# Designing a minibinder against an archaeal ACT domain protein

Target, an archaeal ACT domain-containing protein: MKTVTIVSDDKIGVLADISYILSKAKINIESINADVVSGKGIITLSLSDAEKGKEVLESAGFNVEEINSVVVKLDDKPGELNKVTAALSKEDVSIKNVHMVSKDGKNTVLSLVVDNPRKAAMILKDRLITKESVY

Starting binder, 66 residues: SKITSLSLRLKGENNTEQLHKIFRAMSDYYENPDDEKARENFLRILYGGSPEEQKFFLQLMEMFFQ

The site combined a target strand edge, E30 to V36, with the neighboring helix, G13 to S23. Binder L6, L8 and L10 paired through their backbones with target A34, I32 and E30. The binder's helix 1 lay against the target helix, while its helix 3 reached target I12, I32, A34, V36 and I43.

All structures and binding outcomes here were computed, and none was measured. Each round edited the best design so far and was compared with it.

## The strand edge and helix 1

In round 1, the binder bearing R9P, E13Y, T16N and F23M was predicted to engage the target far less tightly than the starting design. No reliable pose emerged. Binder T16 had nestled against target L22, S23, N28 and I29, and binder F23 against target L15, A16 and I32. Disturbing either could have hurt, as could proline, which lacks a backbone NH and suits strands poorly.

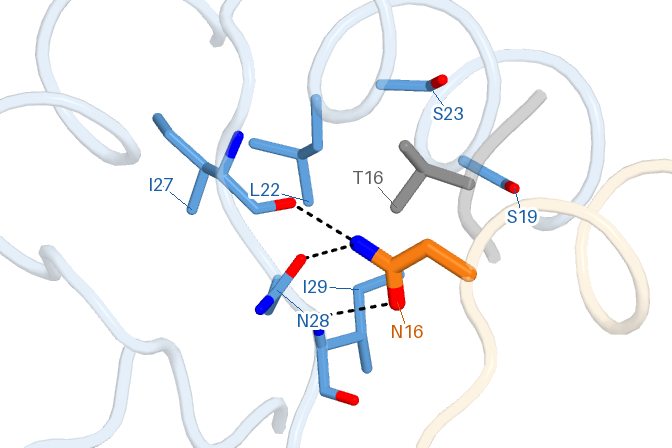
T16N near target L22, S23, N28 and I29, with the old side chain gray, the new one orange and target residues blue. Dashes in these pictures mark polar contacts in a single prediction; only those that persist from model to model count as bonds in the text.

Round 2 set the T4V, S7N, E13L and F56Y variant against the starting design, and its predicted binding was inferior. The pose shifted. Binder position 4 lost its backbone hydrogen bond to target V36, position 7 traded a hydrogen bond with target N33 for packing, and Y56 no longer rested on target I32. No single edit could be blamed.

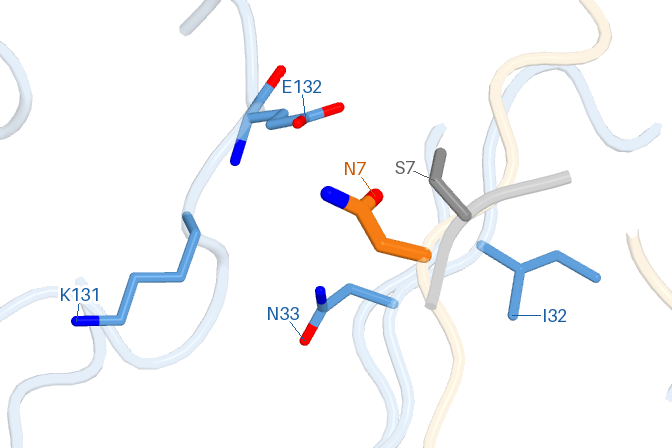
S7N with target I32, N33, K131 and E132.

In round 3, computed binding after N15T was worse than that of the starting design. Binder N15 had only grazed target N28, whereas threonine hydrogen-bonded to the backbone of target I29. Binder T16 gained contacts with target S19 and I29 but lost its packing on N28. These changes did not clearly explain the decline: an added hydrogen bond was no guarantee of improvement.

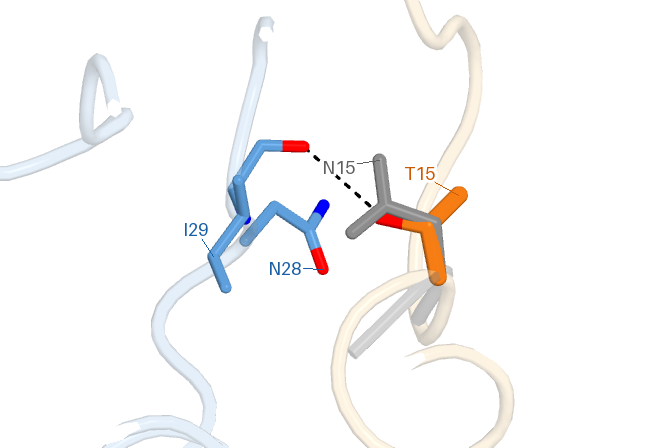
N15T with target N28 and I29, the old binder laid onto the new pose.

The predicted effect of S7D in round 4 was that binding got neither stronger nor weaker. Aspartate packed on target N33 where serine had hydrogen-bonded, and it sat near the like charge of target E132. Either the serine's bond mattered little, or gains elsewhere, such as binder F64 meeting target K11, offset the cost. The starting design was kept.

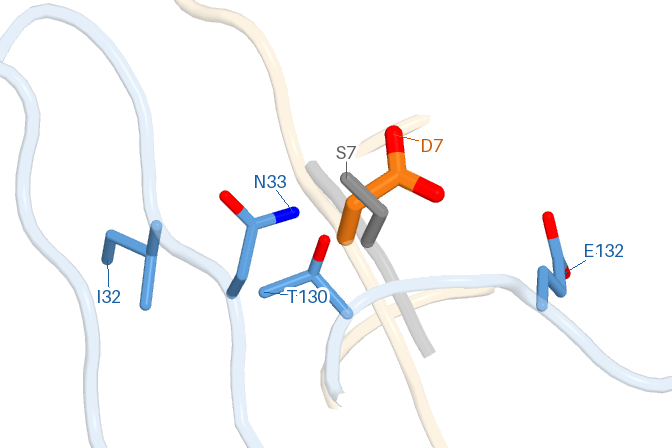
S7D with target I32, N33 and E132, the old binder laid onto the new pose.

As for L19W, F23W and S27G in round 5, the binder ended up with far worse predicted binding. Its placement on the target was uncertain. Binder L19 had rested on target I29, close to where binder F23 met target I32, so two tryptophans may have overfilled the space. Glycine could also have loosened the helix where binder S27 had touched target I12 and G13.

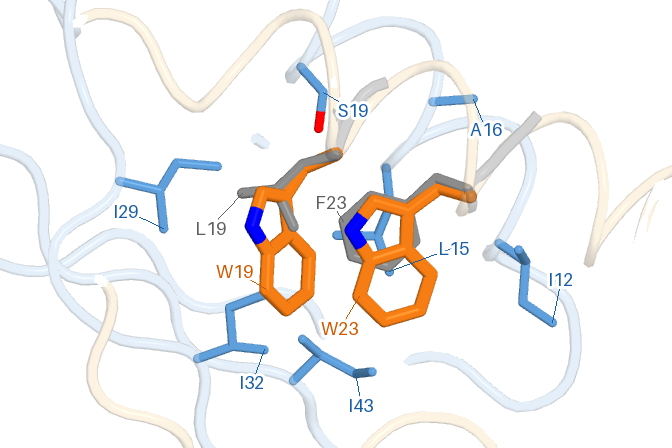
F23W and L19W near target L15, A16, I29 and I32, the variant laid onto the earlier design's pose.

## Helix 1 and the N-terminal loop

In round 6, the binder bearing I3H, N15T, T16S and H20F was predicted to engage the target more tightly than the starting design. It became the best design so far. Binder H3 hydrogen-bonded to target D35 and packed on V37 and I129, where isoleucine had only brushed V36. Binder T15 bonded to target N28 and I29, and the smaller S16 to the target backbone at I27 and I29. Binder F20 gave up histidine's hydrogen bond but covered target A16, S19 and Y20, a patch plausibly suited to a nonpolar ring. Since N15T alone had fared worse, the gain presumably came from the other edits or from the combination.

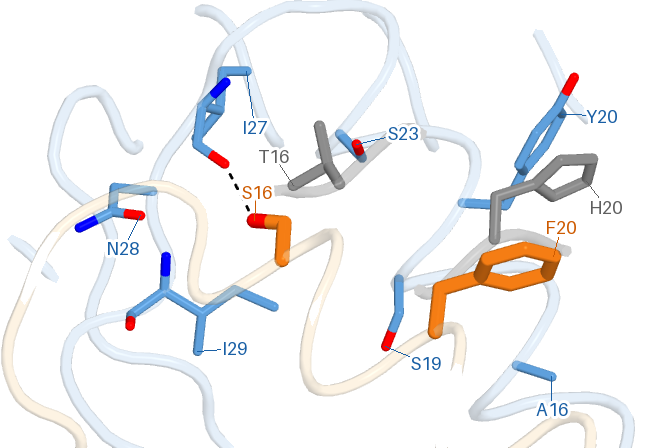
T16S and H20F with target A16, S19, Y20, S23, I27 and I29.

Round 7 tested the E17K variant, and its modelled binding was indistinguishable from that of the best design so far. Both side chains merely skimmed target S23, which probably explained why reversing the charge mattered so little. E17 stayed.

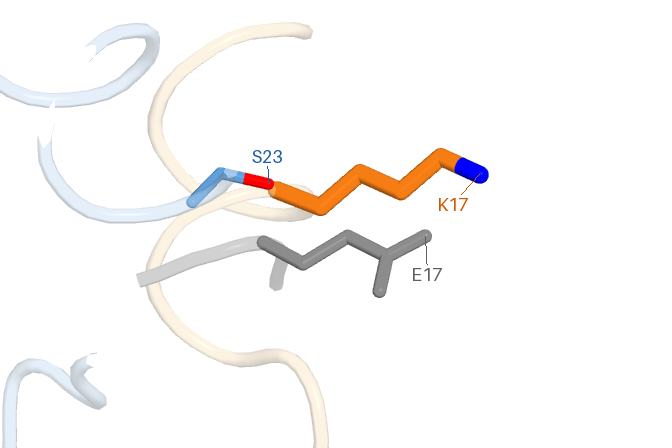
E17K beside target S23.

In round 8, predicted binding after H3L was on par with that of the best design so far. Leucine kept the packing on target V37 but lost the contacts with D35 and I129. Histidine's hydrogen bond therefore seemed dispensable, though H3 was retained.

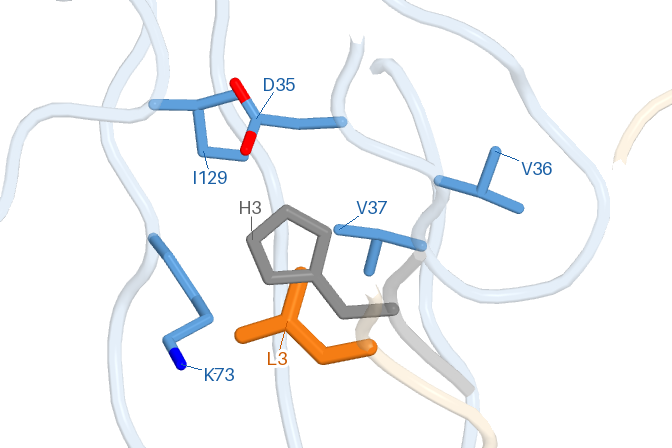
H3L with target D35, V37 and I129.

The predicted effect of T15I in round 9 was weaker binding. Isoleucine packed on target N28 and I29 and kept the backbone bond to N28, but it had no hydroxyl for threonine's side-chain hydrogen bonds. Binder N14 also lost its bond to target N28. In this setting, the target loop appeared to favor a polar partner.

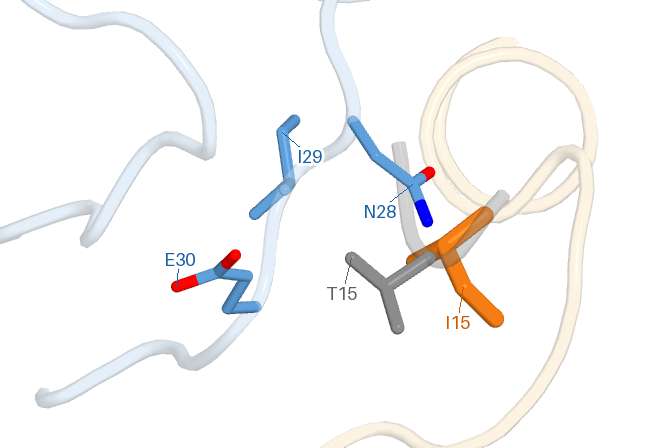
T15I with target N28, I29 and E30.

## Helix 3 and the paired strand

As for K2P, R24K and F64L in round 10, the binder was expected to bind about as well as before. Binder position 24 lost its salt bridge to target D17, and L64 only grazed the target where phenylalanine had packed on D10, K11 and I12. Position 2 made little contact either way. The lost contacts did not account for the unchanged outcome, and the edits were not kept.

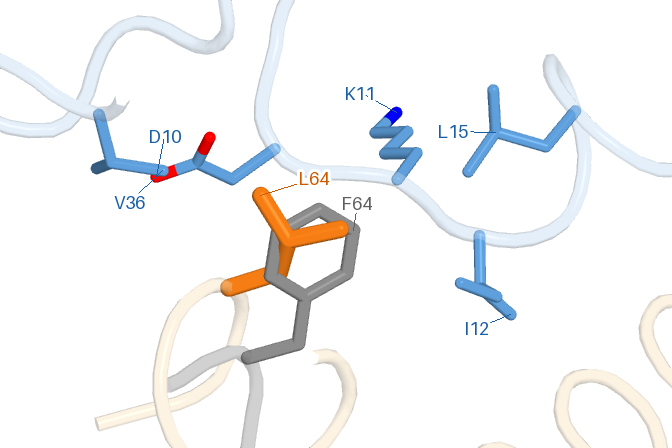
F64L with target D10, K11, I12, L15 and V36.

In round 11, the binder bearing S1R, L6R, L10A and R24H was predicted to engage the target far less tightly than the best design so far. Binder R6 bonded to target N33 instead of pairing with A34, and binder A10 kept its backbone pairing but no longer reached target I29. Binder positions 1 and 24 also lost polar contacts. Replacing two strand leucines may have undermined the nonpolar packing beneath the paired strands.

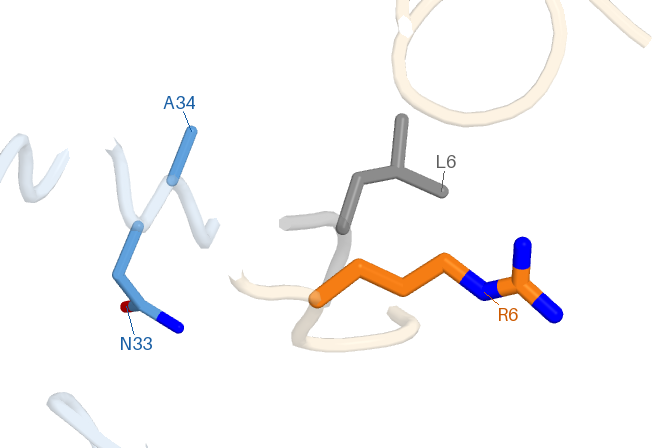
L6R with target N33 and A34.

Round 12 set the L60I variant against the best design so far, and its computed binding was superior. The edit was carried forward. Both isomers touched target L15 and A34 only lightly, so direct contact did not explain the gain. Binder S5 and M63 gained packing on target D35 while binder T4 lost its pairing with target V36, suggesting that the branched side chain subtly reseated the interface.

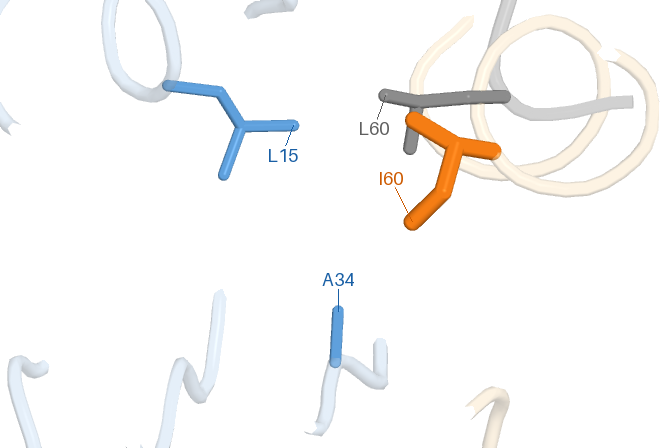
L60I with target L15 and A34.

In round 13, modelled binding after L8R, E17Q, F56V and F64M was far worse than that of the best design so far. Binder R8 lost the backbone pairing with target I32, and V56 lost its packing on the same residue. Binder M64 covered only part of phenylalanine's patch, which had grown to include target A34, V36 and G41. A new hydrogen bond from binder Q17 to target S23 evidently could not compensate.

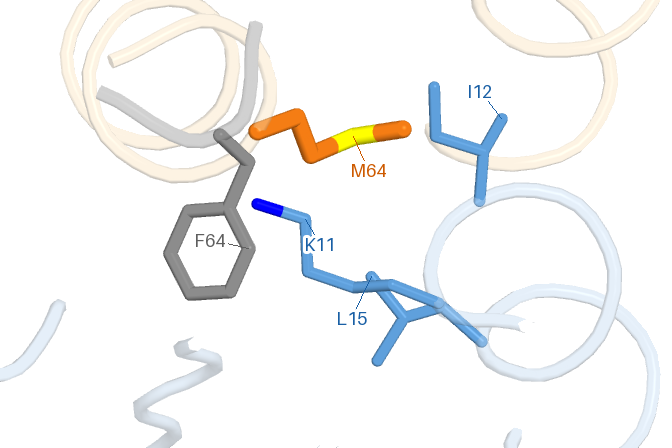
F64M with target K11, I12 and L15, the old binder laid onto the new pose.

The expected effect of K2L, R9E, L10F and F23N in round 14 was much weaker binding. The prediction settled on no dependable pose. Binder K2 and R9 had contributed little contact, so suspicion fell on the other edits. Phenylalanine may have crowded target I29, and polar asparagine was a poor chemical match for target L15, A16 and I32.

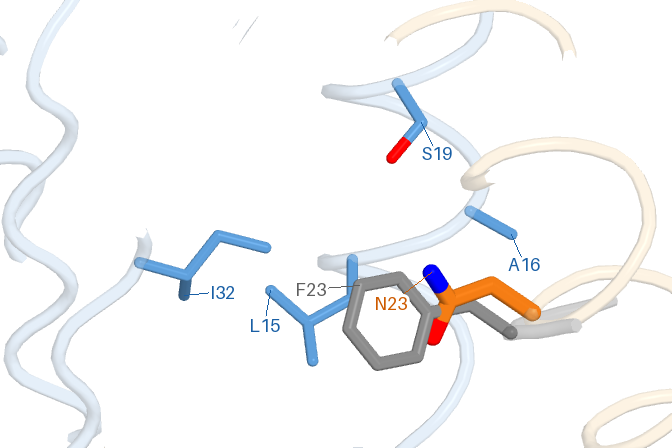
F23N near target L15, A16, S19 and I32.

## Around target I12 and the strand edge

As for H3F in round 15, the binder ended up binding worse in the prediction. Binder F3 left target D35 and settled against D10, K11, I12, L15, A34, V36, G41 and I43, largely the patch that binder F64 had occupied. The pose shifted, and binder S5 and S7 lost their contacts with target N33. The new ring may have competed with F64 at the expense of the strand.

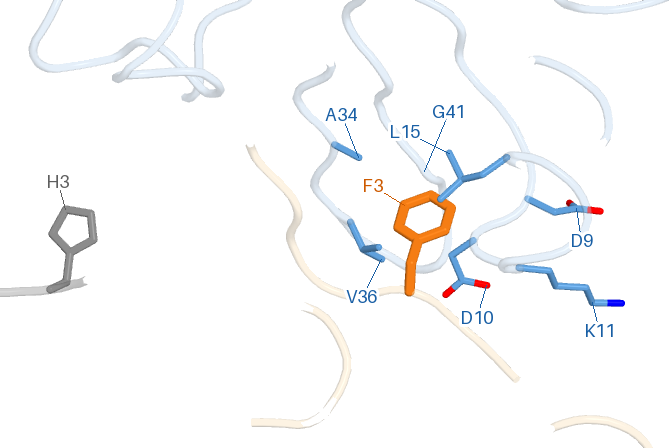
H3F with target D10, K11, L15, A34, V36 and G41, the old binder laid onto the new pose.

In round 16, the binder bearing S27K, N41F and G49L was predicted to engage the target more tightly than the best design so far. All three edits were kept. Binder K27 packed on target I12 and G13, which serine had by then only brushed, presumably using its long hydrocarbon stem. Binder F64 gained contacts with target V14, D35 and I43. Binder F41 and L49 made no lasting target contact but could have acted through the fold, so the credit could not be divided.

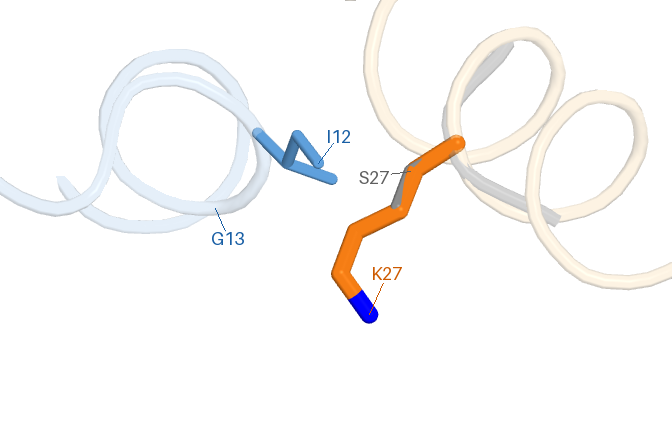
S27K with target I12 and G13.

Round 17 tested the S7E, L8E, L19V and F23W variant, and its predicted binding was far inferior to that of the best design so far. Binder V19 and W23 still packed on the target and even added contact with its S19. However, the pose shifted, binder E7 and E8 lost their hold, and binder L6 came unpaired from target A34. A charge in place of L8, or the bulkier ring at 23, may have pried the strands apart.

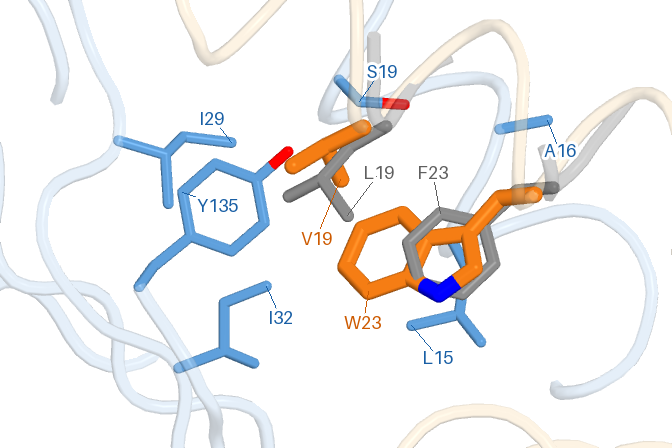
F23W and L19V with target L15, A16, S19, I29 and I32.

In round 18, computed binding after H3P, L6A, K27Y and L49G was worse than that of the best design so far. Binder A6 kept its pairing with target A34, and Y27 still packed on target I12 and G13. Binder P3 lost histidine's contacts with target L128 and I129, and binder F64 withdrew from target V14 and D35. Any of the four edits could have contributed.

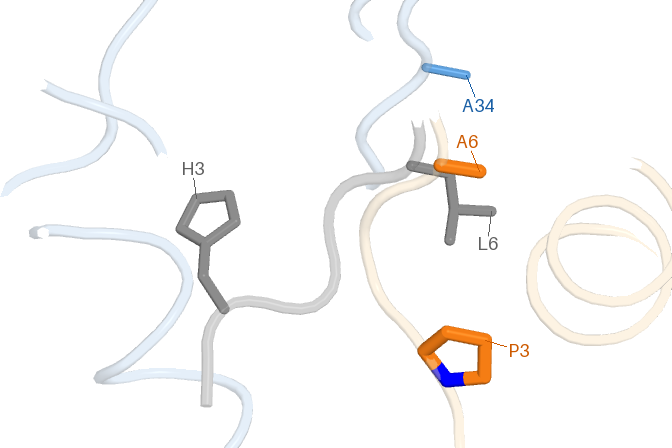
H3P and L6A with target A34, the old binder laid onto the new pose.

## What this target wants from a binder

The best design overall came from round 16 and carried I3H, N15T, T16S, H20F, S27K, N41F, G49L and L60I. Its modelled interface was confident, and it was predicted to bind far better than the start.

Final binder: SKHTSLSLRLKGENTSEQLFKIFRAMKDYYENPDDEKAREFFLRILYGLSPEEQKFFLQIMEMFFQ

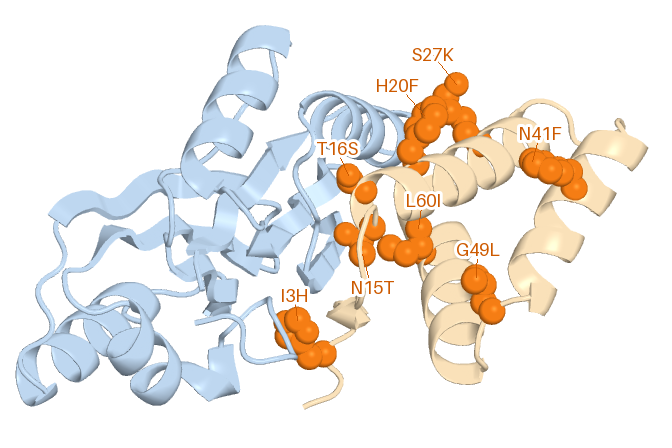
The final complex, with the target pale blue, the binder pale orange and side chains that differ from the start as orange spheres.

The predictions favored a binder strand paired with target A34, I32 and E30, with leucines at binder positions 6, 8 and 10. Beside it, they favored nonpolar L19, F23 and F56 over target L15, A16, I29 and I32. Every variant that replaced one of these six residues fared worse, although always alongside other edits.

Near target I27 to I29, the favored design offered small hydrogen-bonding side chains at binder 15 and 16, with threonine at 15 succeeding only in combination. It also placed phenylalanine at 20 against target Y20, a long side chain at 27 against target I12, and isoleucine at 60 near target L15. Binder F64 covered a broad patch, though an earlier design tolerated leucine there. Binder positions 7 and 17 each accepted a change of charge.

The predictions argued against charged replacements for the strand leucines, a larger or polar substitute for F23, isoleucine at 15 and phenylalanine at 3. Extra contacts did not pay when they came with a disturbed strand pairing.